# Reviewing a nanobody against a Planctomycetota phosphoesterase

The site on this phosphoesterase from a Planctomycetota bacterium posed a mixed chemical problem. Aromatic rings, which favor burial, lay beside acidic side chains and backbone groups, which need polar partners once water is displaced. A binder had to accommodate both on one surface.

The target sequence, possibly a single domain of the enzyme: MEFVWVVPRSALFPEATPNGFLALEADQLESKLLGPARDEGFFIERRYAETHPEFKQPIPYVAICQEDKVLCLTRLSTQGEKRLHGKKSIGVGGHINPCDQSDGDIFANACHRELHEELILPSDAVLLLTPVGIINDDTSAVGAVHLGLVYRLDASQLNVSIRETDAMAGEFQTLTDLRSLASSPESSFETWSSFLLTSGVLELQTS

The starting binder, a 113-residue nanobody (VHH): QVQLQESGGGLVQAGGSLRLSCAASGNINSDGQVGWYRQAPGKEREFVAAIKSNGRSFYADSVKGRFTISRDNAKNTVYLQMNSLKPEDTAVYYCASDWYTYWGQGTQVTVSS

Folding the sequences together gives this model.
Amino acid sequence: MEFVWVVPRSALFPEATPNGFLALEADQLESKLLGPARDEGFFIERRYAETHPEFKQPIPYVAICQEDKVLCLTRLSTQGEKRLHGKKSIGVGGHINPCDQSDGDIFANACHRELHEELILPSDAVLLLTPVGIINDDTSAVGAVHLGLVYRLDASQLNVSIRETDAMAGEFQTLTDLRSLASSPESSFETWSSFLLTSGVLELQTS
Amino acid sequence: QVQLQESGGGLVQAGGSLRLSCAASGNINSDGQVGWYRQAPGKEREFVAAIKSNGRSFYADSVKGRFTISRDNAKNTVYLQMNSLKPEDTAVYYCASDWYTYWGQGTQVTVSS
Repeated sequence: MEFVWVVPRSALFPEATPNGFLALEADQLESKLLGPARDEGFFIERRYAETHPEFKQPIPYVAICQEDKVLCLTRLSTQGEKRLHGKKSIGVGGHINPCDQSDGDIFANACHRELHEELILPSDAVLLLTPVGIINDDTSAVGAVHLGLVYRLDASQLNVSIRETDAMAGEFQTLTDLRSLASSPESSFETWSSFLLTSGVLELQTS
Repeated sequence: QVQLQESGGGLVQAGGSLRLSCAASGNINSDGQVGWYRQAPGKEREFVAAIKSNGRSFYADSVKGRFTISRDNAKNTVYLQMNSLKPEDTAVYYCASDWYTYWGQGTQVTVSS
């Protein structure tokens, strides 16, 4: 059985429910969402969570930044088809797991675990994570059960590489190029990455 | 090591009530979560209710308004009060604690029409 961390929708959105990316400063994100989420969050079995949108699964979603560039990830497709590349993403993350409920902050613990699972980072590196907002998309069944917790990682002083290069390609690209790709009719970005890229939030952040 | 023991199951007519108990033989983590799950014949185990150490409780939609989870920390025990029971509530009821590392053996609840 797999257990995932969830928060009742009513605890996250007591008023109007946003759709798309919502920029929030760190203290607003903390007081309006992260604080209430810690108080109301609990673990349930994943299969139940995936079919019950009255619970939201918070998902750390970390953009890896070096100056004006962001790490763009592409899942590599299996052979036997003419397509060579899968969906593109600029966010690293996943479900919050029971192991993240250790000493410290559950959201930070989940970010660190997911970052080290997907990327090769120095084990003693200080990860400078800045929360920048949330992503909500109730227009799909998958989106309705999830909530993106968006962070920016300043990786300008870090060596970053992909852990499983057979499954994933990664390249730092300028935000200008990435936004252009995301706006193309032939865009292959996943929905959350498109929300984040078109928001402009990553282009003007210095802290 | 923690051992969990469910009790209070039995046969009851529809509309009736039962109170399940989950007693722990060791200290349950004070920041931990205790949950009730159930498994009907031929079905997978499903979420029923959970209670956190801060007293917040959560329920599956199918039992909300009919079931109440509570805990008595002095007795190291969690309860599930089940009212307005329906035949579809028939299942083996399990309690779990410590991030679902420890599970009880289960107690049978049978609701007759």

Residues are numbered sequentially along each chain, without an antibody scheme. All structures and binding effects here were model predictions, and experiments could tell a different story.

The nanobody initially met the target with all three CDR loops and part of its framework. CDR2 faced target residues Arg38 to Phe42, while CDR1 and CDR3 converged on target Phe43. The framework reached target Met1, Phe3 and the stretch from Ile44 to Tyr48. Each mutant was built from the current lead, meaning the best design so far, and compared with it.

## 1. K52L

K52L was assessed, and the predicted verdict was a large loss. Lys52, in the binder's CDR2, had hydrogen-bonded to the backbone of target Arg38, Asp39 and Gly41 while resting against Gly41 and Phe42. Leucine kept only the Phe42 contact. Lysine's ammonium group can serve several backbone carbonyls at once, and a hydrocarbon side chain probably left them without a partner. The starting design remained the current lead.

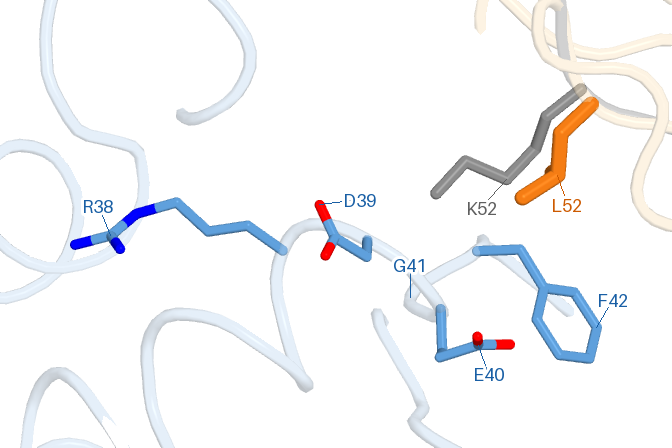
K52L beside target Arg38 to Phe42, with the old side chain gray, the new one orange and target residues blue. In every panel, a dashed line is a polar contact in that particular model; a bond that most other predictions lack is treated as absent in the text.

## 2. Y100F

For Y100F, the predicted outcome was essentially no change in affinity. The binder's Tyr100, in CDR3, had lain against target Phe3 and Phe43 and hydrogen-bonded to the Phe43 backbone. Phenylalanine lost that bond but kept both ring contacts and added target Pro98. The hydroxyl therefore seemed dispensable while the ring stayed, although the new contact may have compensated. The swap was not retained.

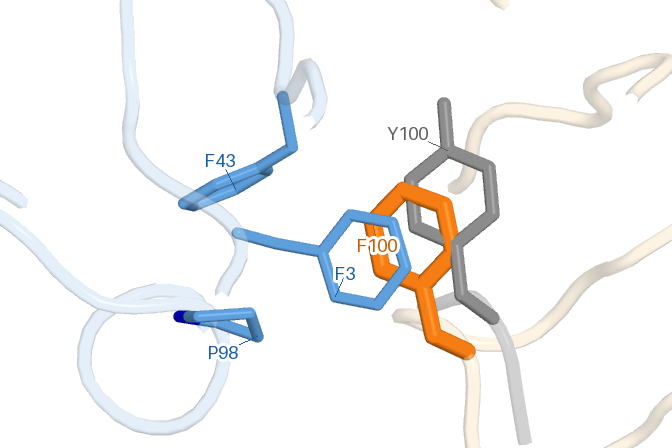
Y100F with target Phe3, Phe43 and Pro98.

## 3. F58D

With F58D, modelled binding came out far weaker than for the current lead. Phe58, in the binder's CDR2, had covered target Pro8, Glu40 and Phe42. The mutant yielded no reliable pose, so its contacts could not be read. Plausibly, aspartate was penalized for bringing a negative charge next to Glu40. Phenylalanine stayed.

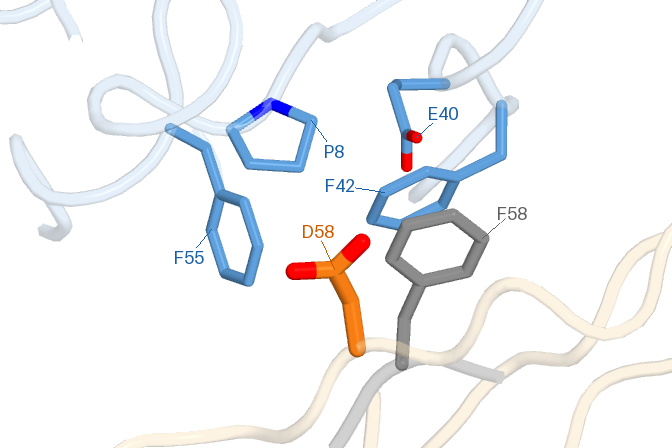
F58D with target Pro8, Glu40, Phe42 and Phe55.

## 4. F58N

The F58N mutant showed about the same predicted binding. Asparagine at this CDR2 position touched target Phe42 but no longer reached Pro8 or Glu40. Because asparagine is close to aspartate in size but neutral, the comparison suggested that charge, more than the missing ring, had hurt F58D. The current lead was unchanged.

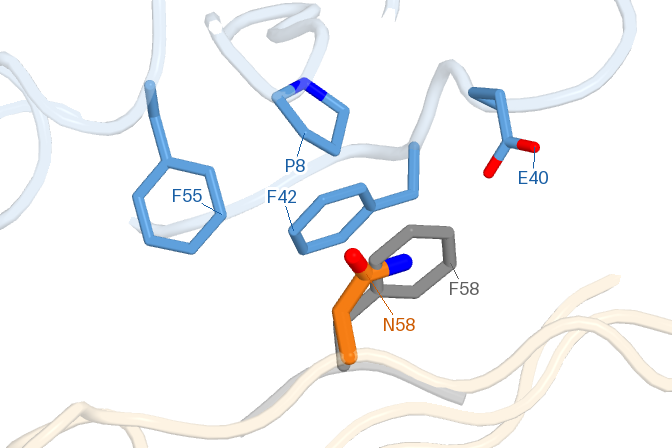
F58N with target Pro8, Glu40, Phe42 and Phe55.

## 5. K52H

K52H drew a verdict of heavy loss in predicted affinity. No trustworthy pose emerged to compare with the binder lysine's bonds to the target backbone. Histidine can donate hydrogen bonds, but it is shorter, stiffer and mostly uncharged, so it probably could not reproduce lysine's arrangement. The swap was dropped.

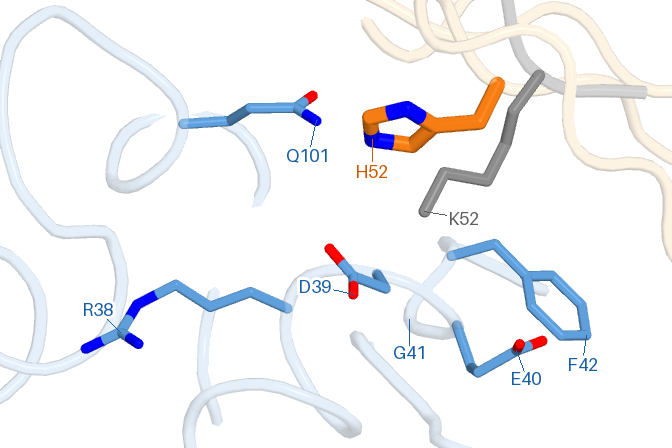
K52H with target Arg38 to Phe42 and Gln101.

## 6. F58H

For F58H, the prediction was a gain of affinity. Histidine preserved phenylalanine's contacts with target Pro8, Glu40 and Phe42 and added a hydrogen bond to the Glu40 backbone. The binder's Ala50 also settled against target Phe42. An imidazole offers both a flat face and polar nitrogens, which appeared to suit this partly polar patch. This mutant became the current lead.

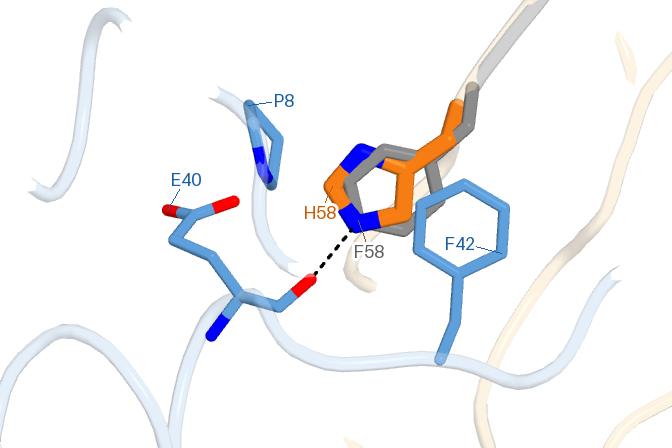
F58H with target Pro8, Glu40 and Phe42.

## 7. W99F

With W99F, computed binding was about equal to that of the current lead. The binder's Trp99, in CDR3, had touched target Phe43, Pro98 and Gln101, and phenylalanine reached the same residues. Elsewhere, binder Ala60 gained contact with target Tyr48. The full bulk of the indole was apparently unnecessary, but the swap was not adopted at this stage.

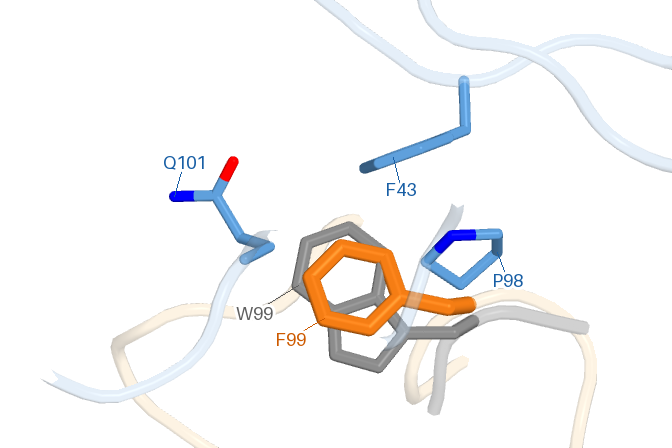
W99F with target Phe43, Pro98 and Gln101.

## 8. V34N and W99F

The mutant combining V34N and W99F showed improved predicted binding. Binder position 34, in CDR1, made no lasting target contact as either valine or asparagine. Phe99 kept target Phe43 and Gln101 but lost Pro98, and binder Trp103 lost target Met1, so the contacts did not explain the gain.

Since W99F alone had been neutral, V34N presumably contributed, either by itself or together with Phe99. An indirect effect on loop shape was one possibility. Both swaps joined His58 in the current lead.

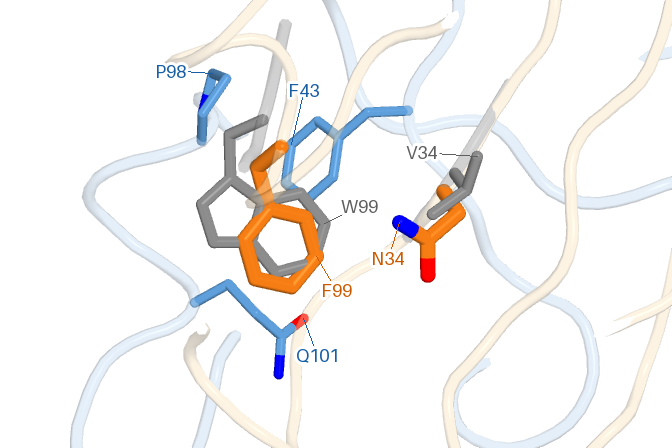
V34N and W99F with target Phe43, Pro98 and Gln101.

## 9. N54G

N54G was evaluated next, and the predicted verdict was a loss. In the current lead, the binder's CDR2 residue Asn54 hydrogen-bonded to the backbone of target Asp39. Glycine held no stable contact. The missing bond was the simplest explanation, though glycine could also have loosened the loop. Asparagine was kept.

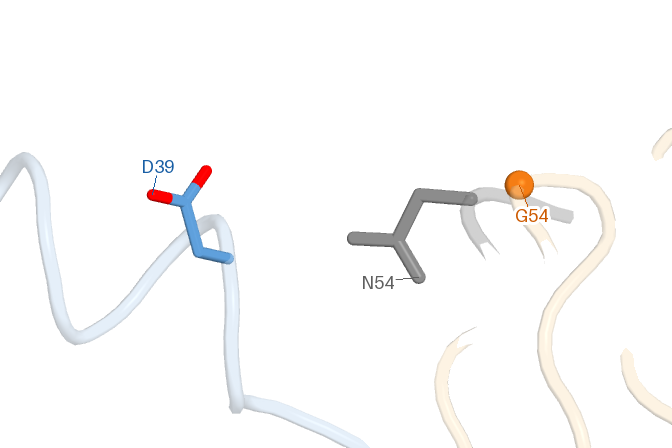
N54G with target Asp39.

## 10. Y100I

For Y100I, the predicted outcome was a large loss of affinity. Isoleucine still touched target Phe3 but lost both the packing and the backbone bond at Phe43. The disruption spread: binder Gln33 left target Phe42, and binder Tyr37 lost target Met1 and its bond to the Glu45 backbone. Given that phenylalanine had been tolerated, this CDR3 position seemed to need a flat ring, for which a branched aliphatic group was a poor substitute. Tyrosine stayed.

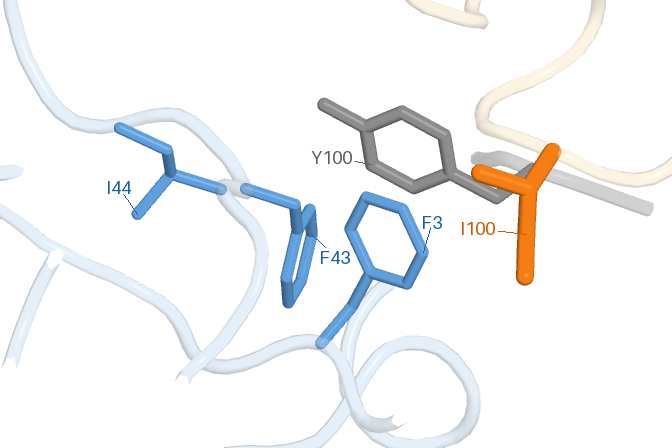
Y100I with target Phe3, Phe43 and Ile44.

## 11. Q33K

With Q33K, predicted binding fell far below that of the current lead. The binder's Gln33, in CDR1, had nestled against target Phe42 and Phe43 and hydrogen-bonded to the Phe43 backbone. The mutant could not be placed with confidence. A longer, charged side chain may have fitted poorly beside these rings, and lysine cannot accept a hydrogen bond as an amide can. The swap was discarded.

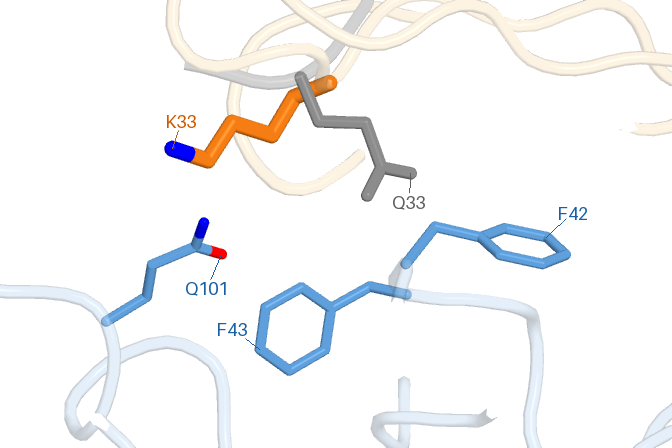
Q33K with target Phe42, Phe43 and Gln101.

## 12. Y59W

The Y59W mutant showed essentially unchanged binding in the model. The binder's Tyr59, in CDR2, only grazed target Phe55, and tryptophan did no more. A larger ring probably had little to offer so near the edge of the interface. The current lead stood.

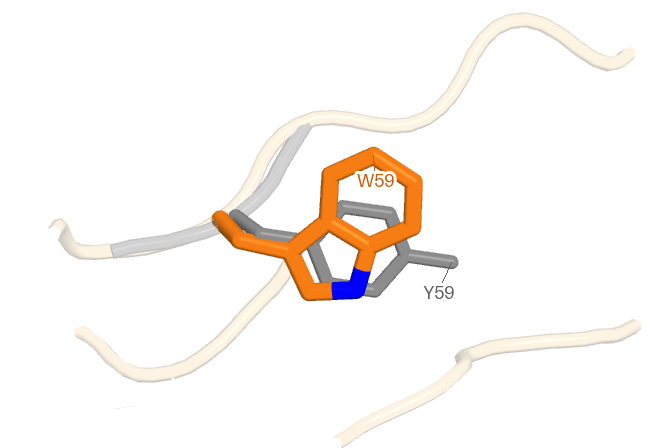
Y59W, with no target residue close enough to be drawn.

## 13. Q33L and K52V

Q33L and K52V were assessed together, and the verdict was a large predicted loss. No dependable pose was obtained. Both new side chains were nonpolar, replacing the binder's hydrogen-bonding groups at target Phe43 and at Arg38, Asp39 and Gly41. Earlier results made the removal of Lys52 a sufficient explanation, so Leu33 could not be judged separately. Neither swap was kept.

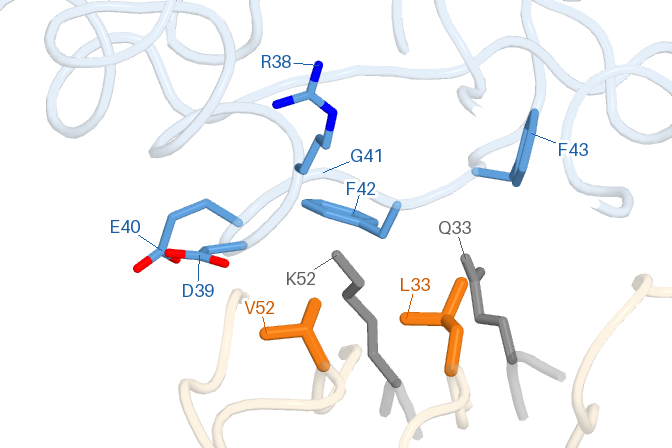
Q33L and K52V with target Arg38 to Phe43.

## 14. Q33Y

For Q33Y, the model predicted a loss of affinity. Tyrosine retained glutamine's packing and backbone hydrogen bond at target Phe43 but gave up Phe42. Keeping the bond was thus not enough. Together with the lysine result, this suggested that the CDR1 position favored glutamine's size and shape as well as its neutral polarity. Gln33 remained.

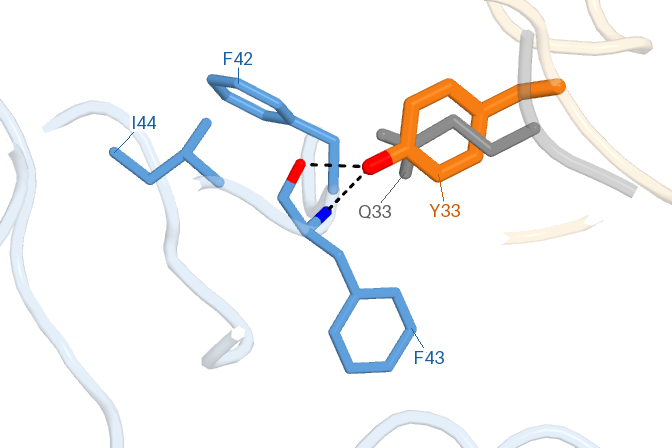
Q33Y with target Phe42, Phe43 and Ile44.

## 15. K52D and R56K

With K52D and R56K, computed binding came out much weaker than for the current lead. In the binder's CDR2, Asp52 lost lysine's backbone bonds and only brushed target Asp39, Gly41 and Phe42. Lys56 preserved arginine's salt bridge to target Glu40 but lost contact with Asp39. Binder His58 lost target Pro8 and its bond to the Glu40 backbone, while binder Trp103 replaced Tyr37 against target Met1.

A carboxylate facing carbonyls and acidic residues was the likelier culprit, although the two swaps were not separated. Neither was carried forward.

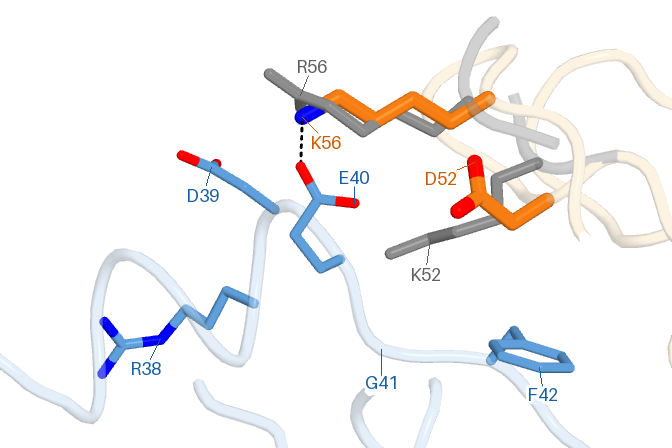
K52D and R56K with target Arg38 to Phe42.

## 16. F99T

The F99T mutant showed stronger predicted binding. Threonine kept phenylalanine's contacts with target Phe43 and Gln101, recovered Pro98 and formed a hydrogen bond to Gln101. Its methyl group and hydroxyl apparently let this CDR3 position pack while also engaging a polar neighbor, which neither aromatic residue had done. This mutant became the current lead.

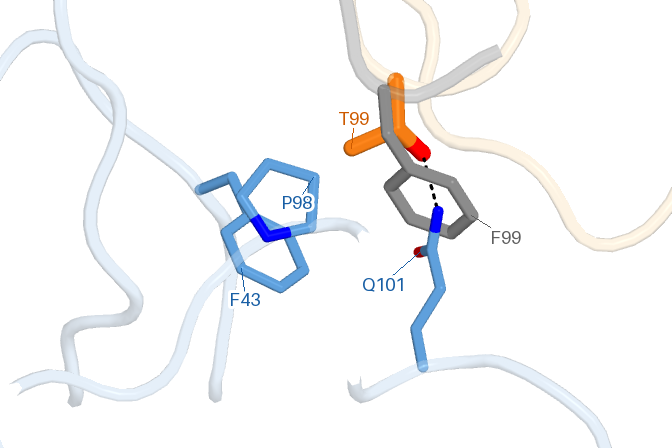
F99T with target Phe43, Pro98 and Gln101.

## 17. K52Y and Y100D

K52Y with Y100D drew a verdict of steep loss in predicted affinity, and no credible pose was found. The pair removed the CDR2 lysine that bonded to the target backbone and put a charge where the CDR3 ring had met target Phe3 and Phe43. Either swap could plausibly have been enough, and their effects were not isolated. The current lead was retained.

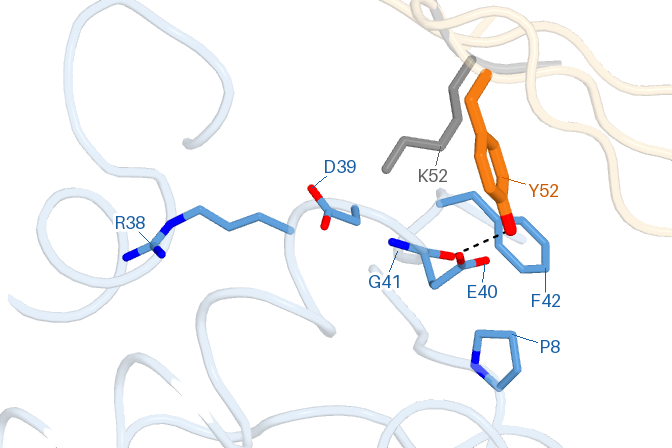
K52Y with target Pro8 and Arg38 to Phe42.

## The final design

The best design was the mutant from trial 16, carrying V34N, F58H and W99T relative to the start. It was predicted to bind far better than the starting nanobody, with a confidently modelled interface.

Its sequence: QVQLQESGGGLVQAGGSLRLSCAASGNINSDGQNGWYRQAPGKEREFVAAIKSNGRSHYADSVKGRFTISRDNAKNTVYLQMNSLKPEDTAVYYCASDTYTYWGQGTQVTVSS

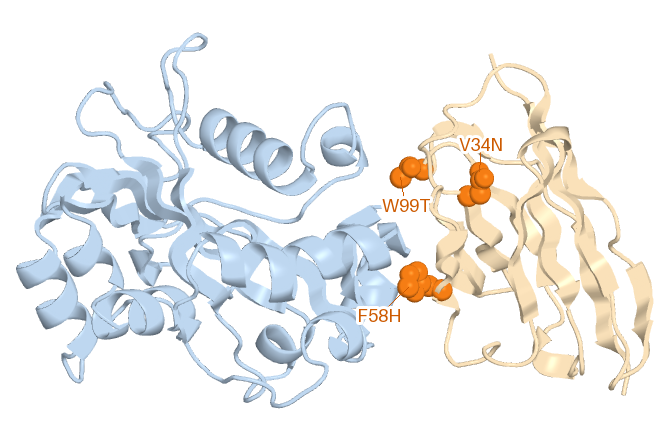
The whole final complex, with the target pale blue, the binder pale orange and side chains that differ from the start as orange spheres.

## What this target wants from a binder

The predictions favored CDR2 side chains that hydrogen-bonded to the target backbone from Arg38 to Gly41. Binder Lys52 was central, and every mutant lacking it fared far worse. Asn54 and His58 added further backbone bonds, with histidine also covering target Pro8 and Phe42. Binder Arg56 supplied a salt bridge to target Glu40, though it was never varied alone.

Around target Phe43, the predictions favored glutamine at binder position 33, an aromatic ring at 100 and a small polar threonine at 99, within reach of target Gln101. Asn34 accompanied a gain without making steady contact, while enlarging Tyr59 made little difference.

The binder's framework completed the interface but went untested. Tyr37 bonded to the target's Glu45 backbone, Phe47 lay against target Phe42, Ile44 and Tyr48, Glu44 paired with target Arg47, and Trp103 met target Phe3. Binder Asp61 remained near target Glu54, a like-charge pairing of unknown cost.

The predictions argued against acidic side chains facing target Asp39 and Glu40, and, on the binder, against replacing Lys52, trimming Asn54 to glycine, putting lysine or tyrosine at 33, or removing the ring at 100. They favored side chains that kept their packing while giving a nearby polar group a partner.